Q: What surface does the binder cover on this target, a bacterial GRAM domain-containing protein? Here are the starting sequences.

Target: MKIDLAPNEKLLREGAANLQRGLETVGGRLVLTDSRLVFSSHAFNVRTGTTDIPLSAVQSVRPCWTRFLGLFPLMPNSLAVATESGDHRFVLSGRSAWADAIGSAVSRLRA

Starting binder, a 65-residue minibinder: HNYTKSEIKMLELFAKIGKILKKIYKILLKKVGGSSKGRKEVIRLYKIAVSSLSNLKNNYIMMIQ

The predicted pose of the binder on its target:
Amino acid sequence: MKIDLAPNEKLLREGAANLQRGLETVGGRLVLTDSRLVFSSHAFNVRTGTTDIPLSAVQSVRPCWTRFLGLFPLMPNSLAVATESGDHRFVLSGRSAWADAIGSAVSRLRA
Amino acid sequence: HNYTKSEIKMLELFAKIGKILKKIYKILLKKVGGSSKGRKEVIRLYKIAVSSLSNLKNNYIMMIQ
């Protein structure tokens, strides 16, 4: 894991995930902290990088279908994290647990 | 390692999609002929599709274990 946490930042959940990005499904890891949701890519045949979503930017979290090439629904194991700039879609194992964890962290931040 | 019937069906679907992608790739390569830019774009799109399919398949395999 290559995500640098701030001094006060607390890791809440971590796991393997795919990020849906346009036509691509990018493999990597998803990390939830008490302030942000961060995806780190490790796929060689796509541009590597991180996607950093402050929890303050999260508008909603909802289940959705995983799509191939952004079009063809294959299986119901994705989670859509809505922000003002659009949806970030993650393919996850344990989708309900991830949704609960993200929702709880957002609630604590706004409390 | 004992997959259910529906899990085997899904793994077979991933394989079928891969075969279809390869057929489409070959057709598109023929259509662009000797165009250097056309060939590079077709190869790029095919690599994206194959990589995306592989990531989805690997995620599915991890989910059902």

A: It covers a patch made mostly of strands. The target's F68, L74, M75 and V91 offer hydrophobic surface, while N18, E24, T25 and the loop residue N77 offer polar groups. The binder's second helix supplies most of the contacts, and its first helix adds M10, I17 and L21. All structures and binding effects here are computed, not measured.

Q: The first round makes the binder mutation M63→L. What happens?

A: Predicted affinity falls, so the starting design stays the current lead. In the second helix, methionine rests against the target's N77, whereas leucine meets S93 instead. Farther away, the binder's I48 loses target E24, and its S52 stops nestling against T25. The shorter, branched side chain may change how the whole helix sits.

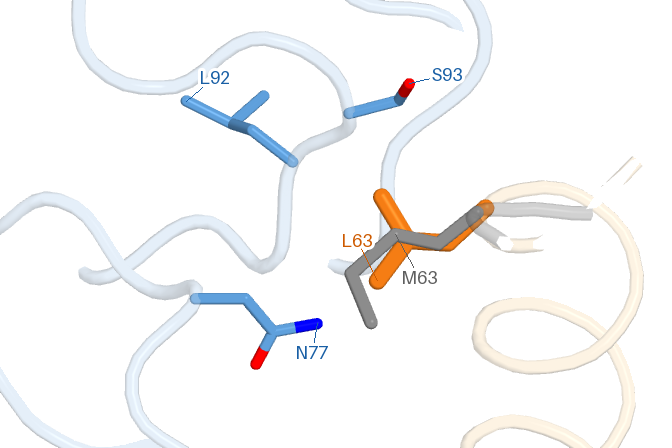
Binder M63→L near target N77, L92 and S93, with the old side chain gray, the new one orange and target residues blue. Here and below, any dashes link polar atoms that lie close in one sampled model; the discussion ignores those that don't recur across predictions.

Q: What about L53→M, in the same helix?

A: It ranks worse and is dropped. Both side chains touch the target's F68, so the contacts do not explain the difference. Flexible methionine may simply fit the ring less snugly than leucine.

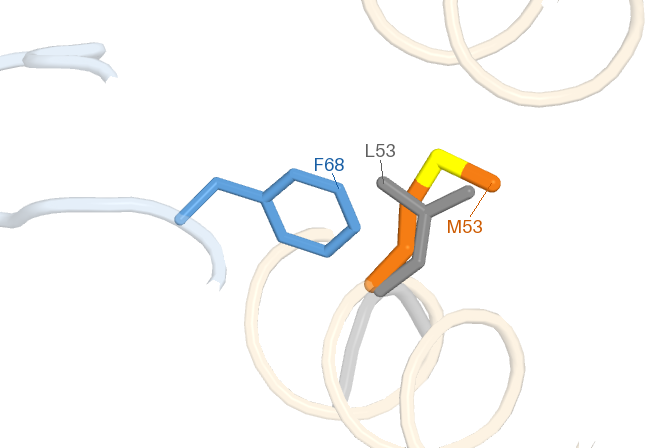
Binder L53→M beside target F68.

Q: How does S51→E fare?

A: Predicted binding is weaker, and serine stays. This second-helix serine only grazes the target's T25, and glutamate finds no lasting partner. It may be bringing a negative charge near the target's E24 with nothing gained in return.

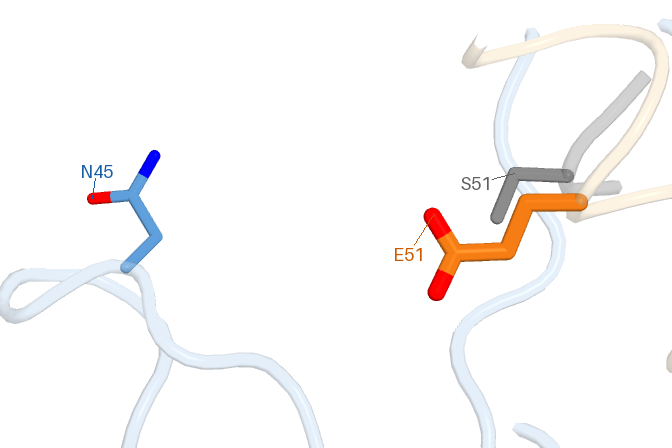
Binder S51→E with target N45.

Q: And S52→N, one position along?

A: Predicted affinity falls sharply, and the current lead stands. Serine lies against the target's E24 and T25 and hydrogen-bonds to the T25 backbone. With asparagine, the binder cannot be placed reliably. Although still polar, the larger side chain may not fit where the helix comes so close to the strand.

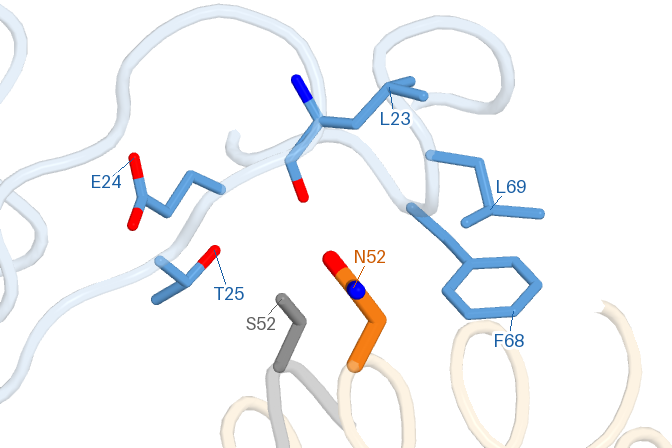
Binder S52→N among target L23, E24, T25, F68 and L69.

Q: What does L56→I do?

A: It ranks better and becomes the current lead. In the middle of the second helix's binding face, leucine touches the target's T25, F68, M75 and V91. Isoleucine keeps T25 and F68 but trades the other two for T66 and L74. The binder's S52 also gains target F68, while its M63 leaves N77. The two side chains are the same size, so branching nearer the backbone probably suits the shape of this largely hydrophobic patch.

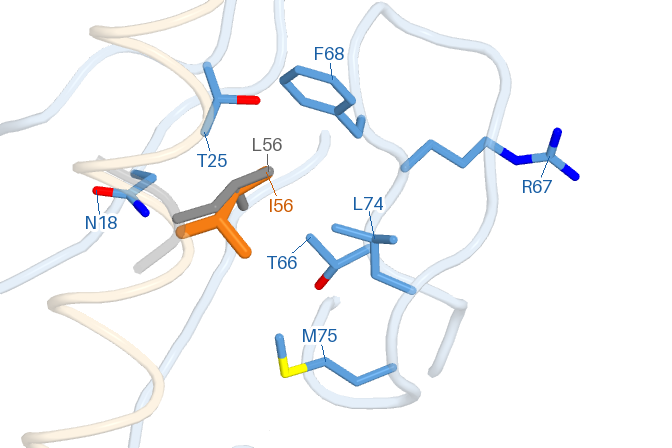
Binder L56→I with target T25, T66, F68, L74 and M75.

Q: With I56 in place, what comes of K23→E?

A: The ranking is essentially unchanged, and the mutation is not kept. Neither lysine nor glutamate at this first-helix position stays in touch with the target, which may be why reversing the charge matters so little.

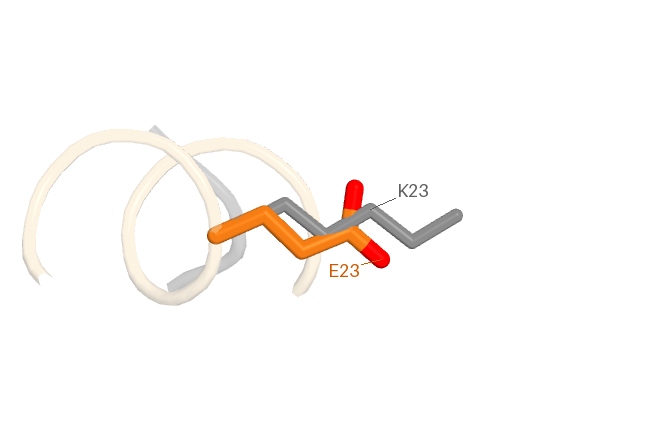
Binder K23→E, with no target residue close enough to draw.

Q: How does the design respond to S52→E?

A: It ranks far worse, so serine remains. In the current lead, serine hydrogen-bonds to the target's T25 backbone and sits against T25 and F68. The glutamate version has no dependable modelled position on the target. Glutamate is longer and cannot donate that hydrogen bond in its charged form, and either could matter.

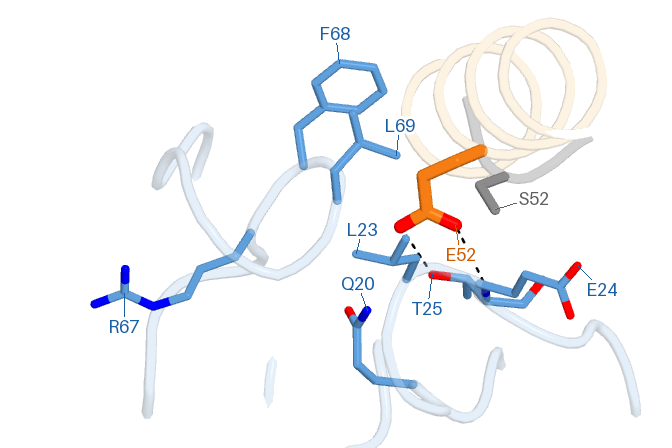
Binder S52→E near target L23, E24, T25, F68 and L69.

Q: And S52→M?

A: Predicted binding is much weaker, and methionine is set aside too. The placement is again too uncertain to read new contacts from. Since methionine is neutral, charge is unlikely to be the common cause. All the replacements so far are bigger than serine and lack its hydroxyl, which bonds to the target's T25.

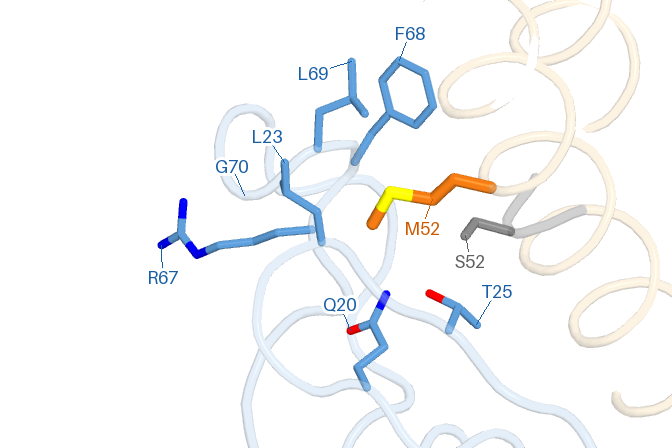
Binder S52→M near target L23, T25, F68 and L69.

Q: What is the effect of I17→T, in the first helix?

A: Predicted affinity falls steeply, and isoleucine is retained. It leans on the target's F68, as do the binder's L21, L53 and I56. With threonine, no convincing arrangement of the complex emerges. A smaller, polar side chain plausibly disrupts the hydrophobic cluster around that ring.

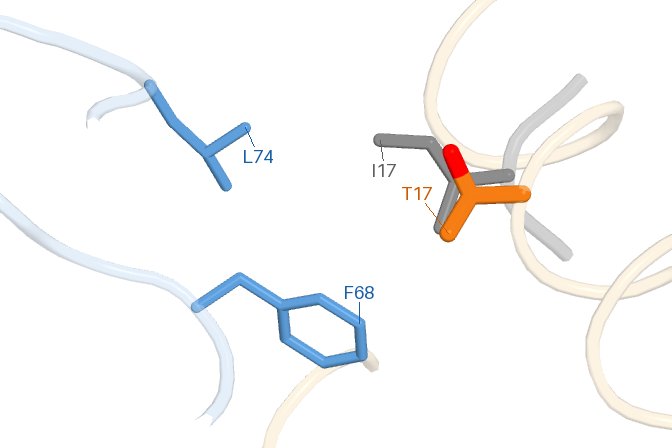
Binder I17→T with target F68 and L74.

Q: What about its neighbor, G18→A?

A: Predicted binding is stronger, and the current lead now carries A18 along with I56. Neither glycine nor alanine makes a persistent target contact, so the interface offers no direct explanation. Alanine favors helices more than glycine does, and it may steady the stretch that presents the binder's I17 and L21.

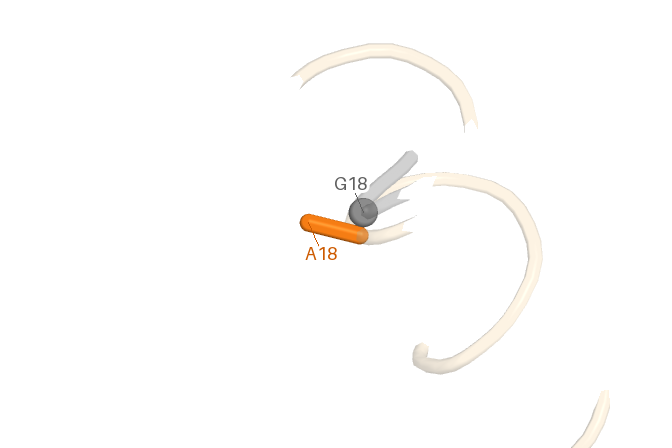
Binder G18→A, with no target residue near enough to show.

Q: How does S51→R turn out?

A: It ranks far worse and is discarded. Where serine just brushes the target's T25, arginine forms a salt bridge with E24, but the binder's N59 loses its hydrogen bond to target N77. Long side chains of both charges have now lowered predicted affinity here, which suggests that this edge position prefers something small. A new salt bridge does not guarantee a better interface.

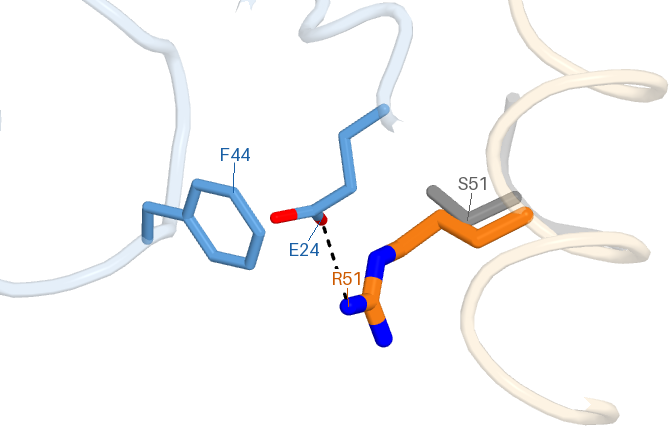
Binder S51→R with target E24 and F44.

Q: What happens with N59→L?

A: Predicted affinity rises, and L59 joins I56 and A18 in the current lead. Toward the end of the second helix, asparagine hydrogen-bonds to the target's N77 and touches V91. Leucine gives up that bond, keeps V91 and adds A16, A17 and L92. These are all nonpolar residues, so covering them probably outweighs the lost polar contact.

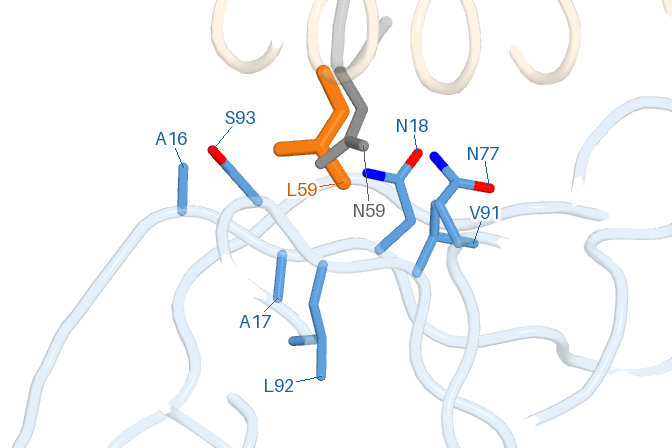
Binder N59→L among target A16, A17, N77, V91 and L92.

Q: What does the round with S52→V show?

A: Predicted binding is far weaker, so the current lead holds. Valine touches the target's E24 and L69 as well as T25 and F68, but serine's hydrogen bond is gone. Although the binder's I17 gains target F72, its I48 loses E24 and its I56 loses both T25 and F68. Even this modest increase in bulk seems to unseat the helix, though size cannot be separated from the missing hydroxyl.

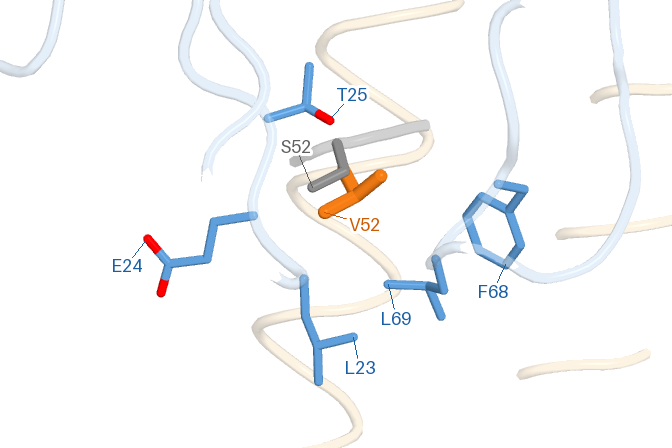
Binder S52→V beside target L23, E24, T25, F68 and L69.

Q: And N55→M?

A: The design ranks much worse, and asparagine is kept. From the second helix, it hydrogen-bonds to the target's T25 backbone and lies against G27. With methionine, the prediction leaves the binder's position in doubt. Methionine has no amide to make that bond, so a polar anchor has probably been removed.

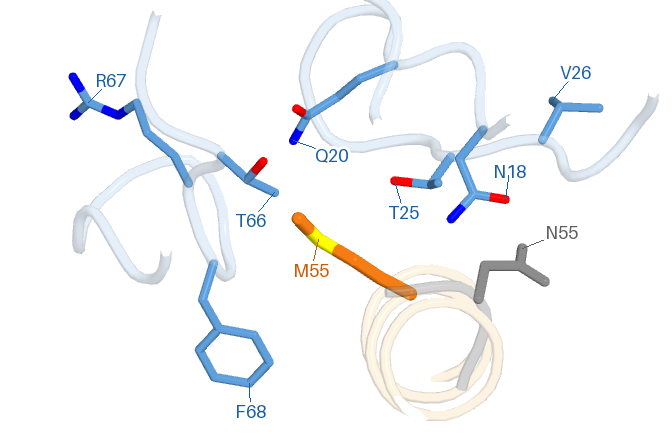
Binder N55→M near target N18, T25, V26 and T66.

Q: What does L59→Y give?

A: Predicted affinity falls, and leucine stays. Tyrosine keeps leucine's contacts with the target's A16, A17, V91 and L92, reaches S93, and hydrogen-bonds to the backbones of A16 and S93. The binder's N55 also settles against target T25. These added contacts do not account for the decline, though a bulky, rigid ring may fit less comfortably.

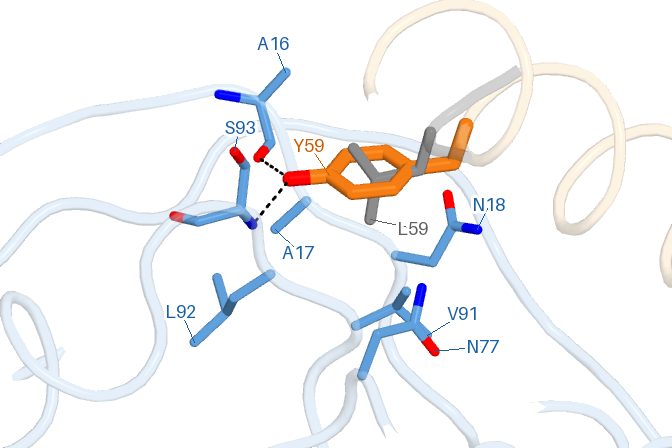
Binder L59→Y with target A16, A17, V91, L92 and S93.

Q: And L59→F?

A: It also ranks worse than leucine and is not adopted. Phenylalanine keeps leucine's partners and adds the target's N18 and S93, while the binder's S52 gains target E24 and its N55 gains T25. Tyrosine's hydroxyl is therefore unlikely to be the whole explanation. Both rings touch more of the target, yet the site appears to prefer a compact aliphatic shape.

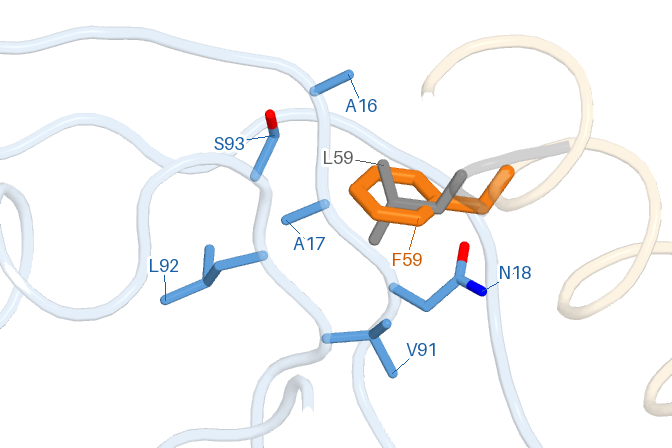
Binder L59→F with target A16, A17, N18, V91, L92 and S93.

Q: Which design comes out best overall?

A: The one carrying G18→A, L56→I and N59→L. It ranks far better than the start, and its interface is predicted with confidence.

Final binder: HNYTKSEIKMLELFAKIAKILKKIYKILLKKVGGSSKGRKEVIRLYKIAVSSLSNIKNLYIMMIQ

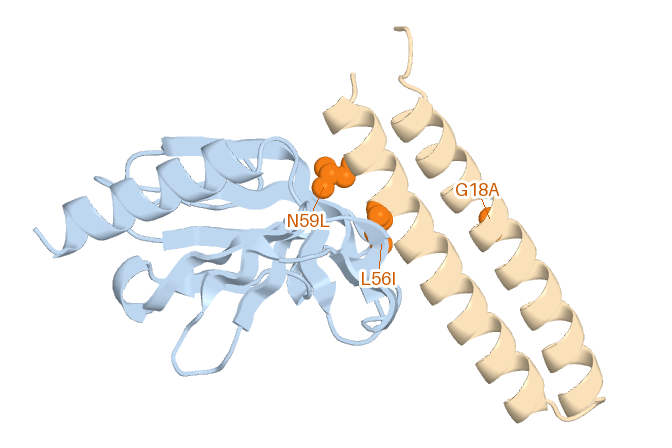
The final complex, with the target pale blue, the binder pale orange and the side chains that differ from the start as orange spheres.

Q: What does this target want from a binder?

A: The predictions favor hydrophobic cover on either side of a closely fitted polar anchor. The binder's I17, L21, L53 and I56 gather around the target's F68, with isoleucine preferred to threonine at 17 and to leucine at 56, and leucine preferred to methionine at 53. Binder position 59 does best with leucine, covering target A16, A17, V91 and L92. Around these, the binder's M10, F14 and Y60 meet target M75, its I48 meets E24 and its M62 meets A16, though none of them is varied here.

The anchor is the binder's S52 and N55, both hydrogen-bonded to the target's T25 backbone. Position 52 appears to need serine's small size and hydroxyl, and position 55 a side chain that can keep its bond. Away from the interface, alanine is favored over glycine at binder position 18, perhaps for helix stability.

On the binder, the predictions argue against anything larger at 52, long charged side chains at 51, a polar residue at 17, methionine at 55, aromatic rings at 59 and, in the starting design, leucine at 63. They favor side chains that fit while preserving the anchor, even over alternatives that touch more of the target.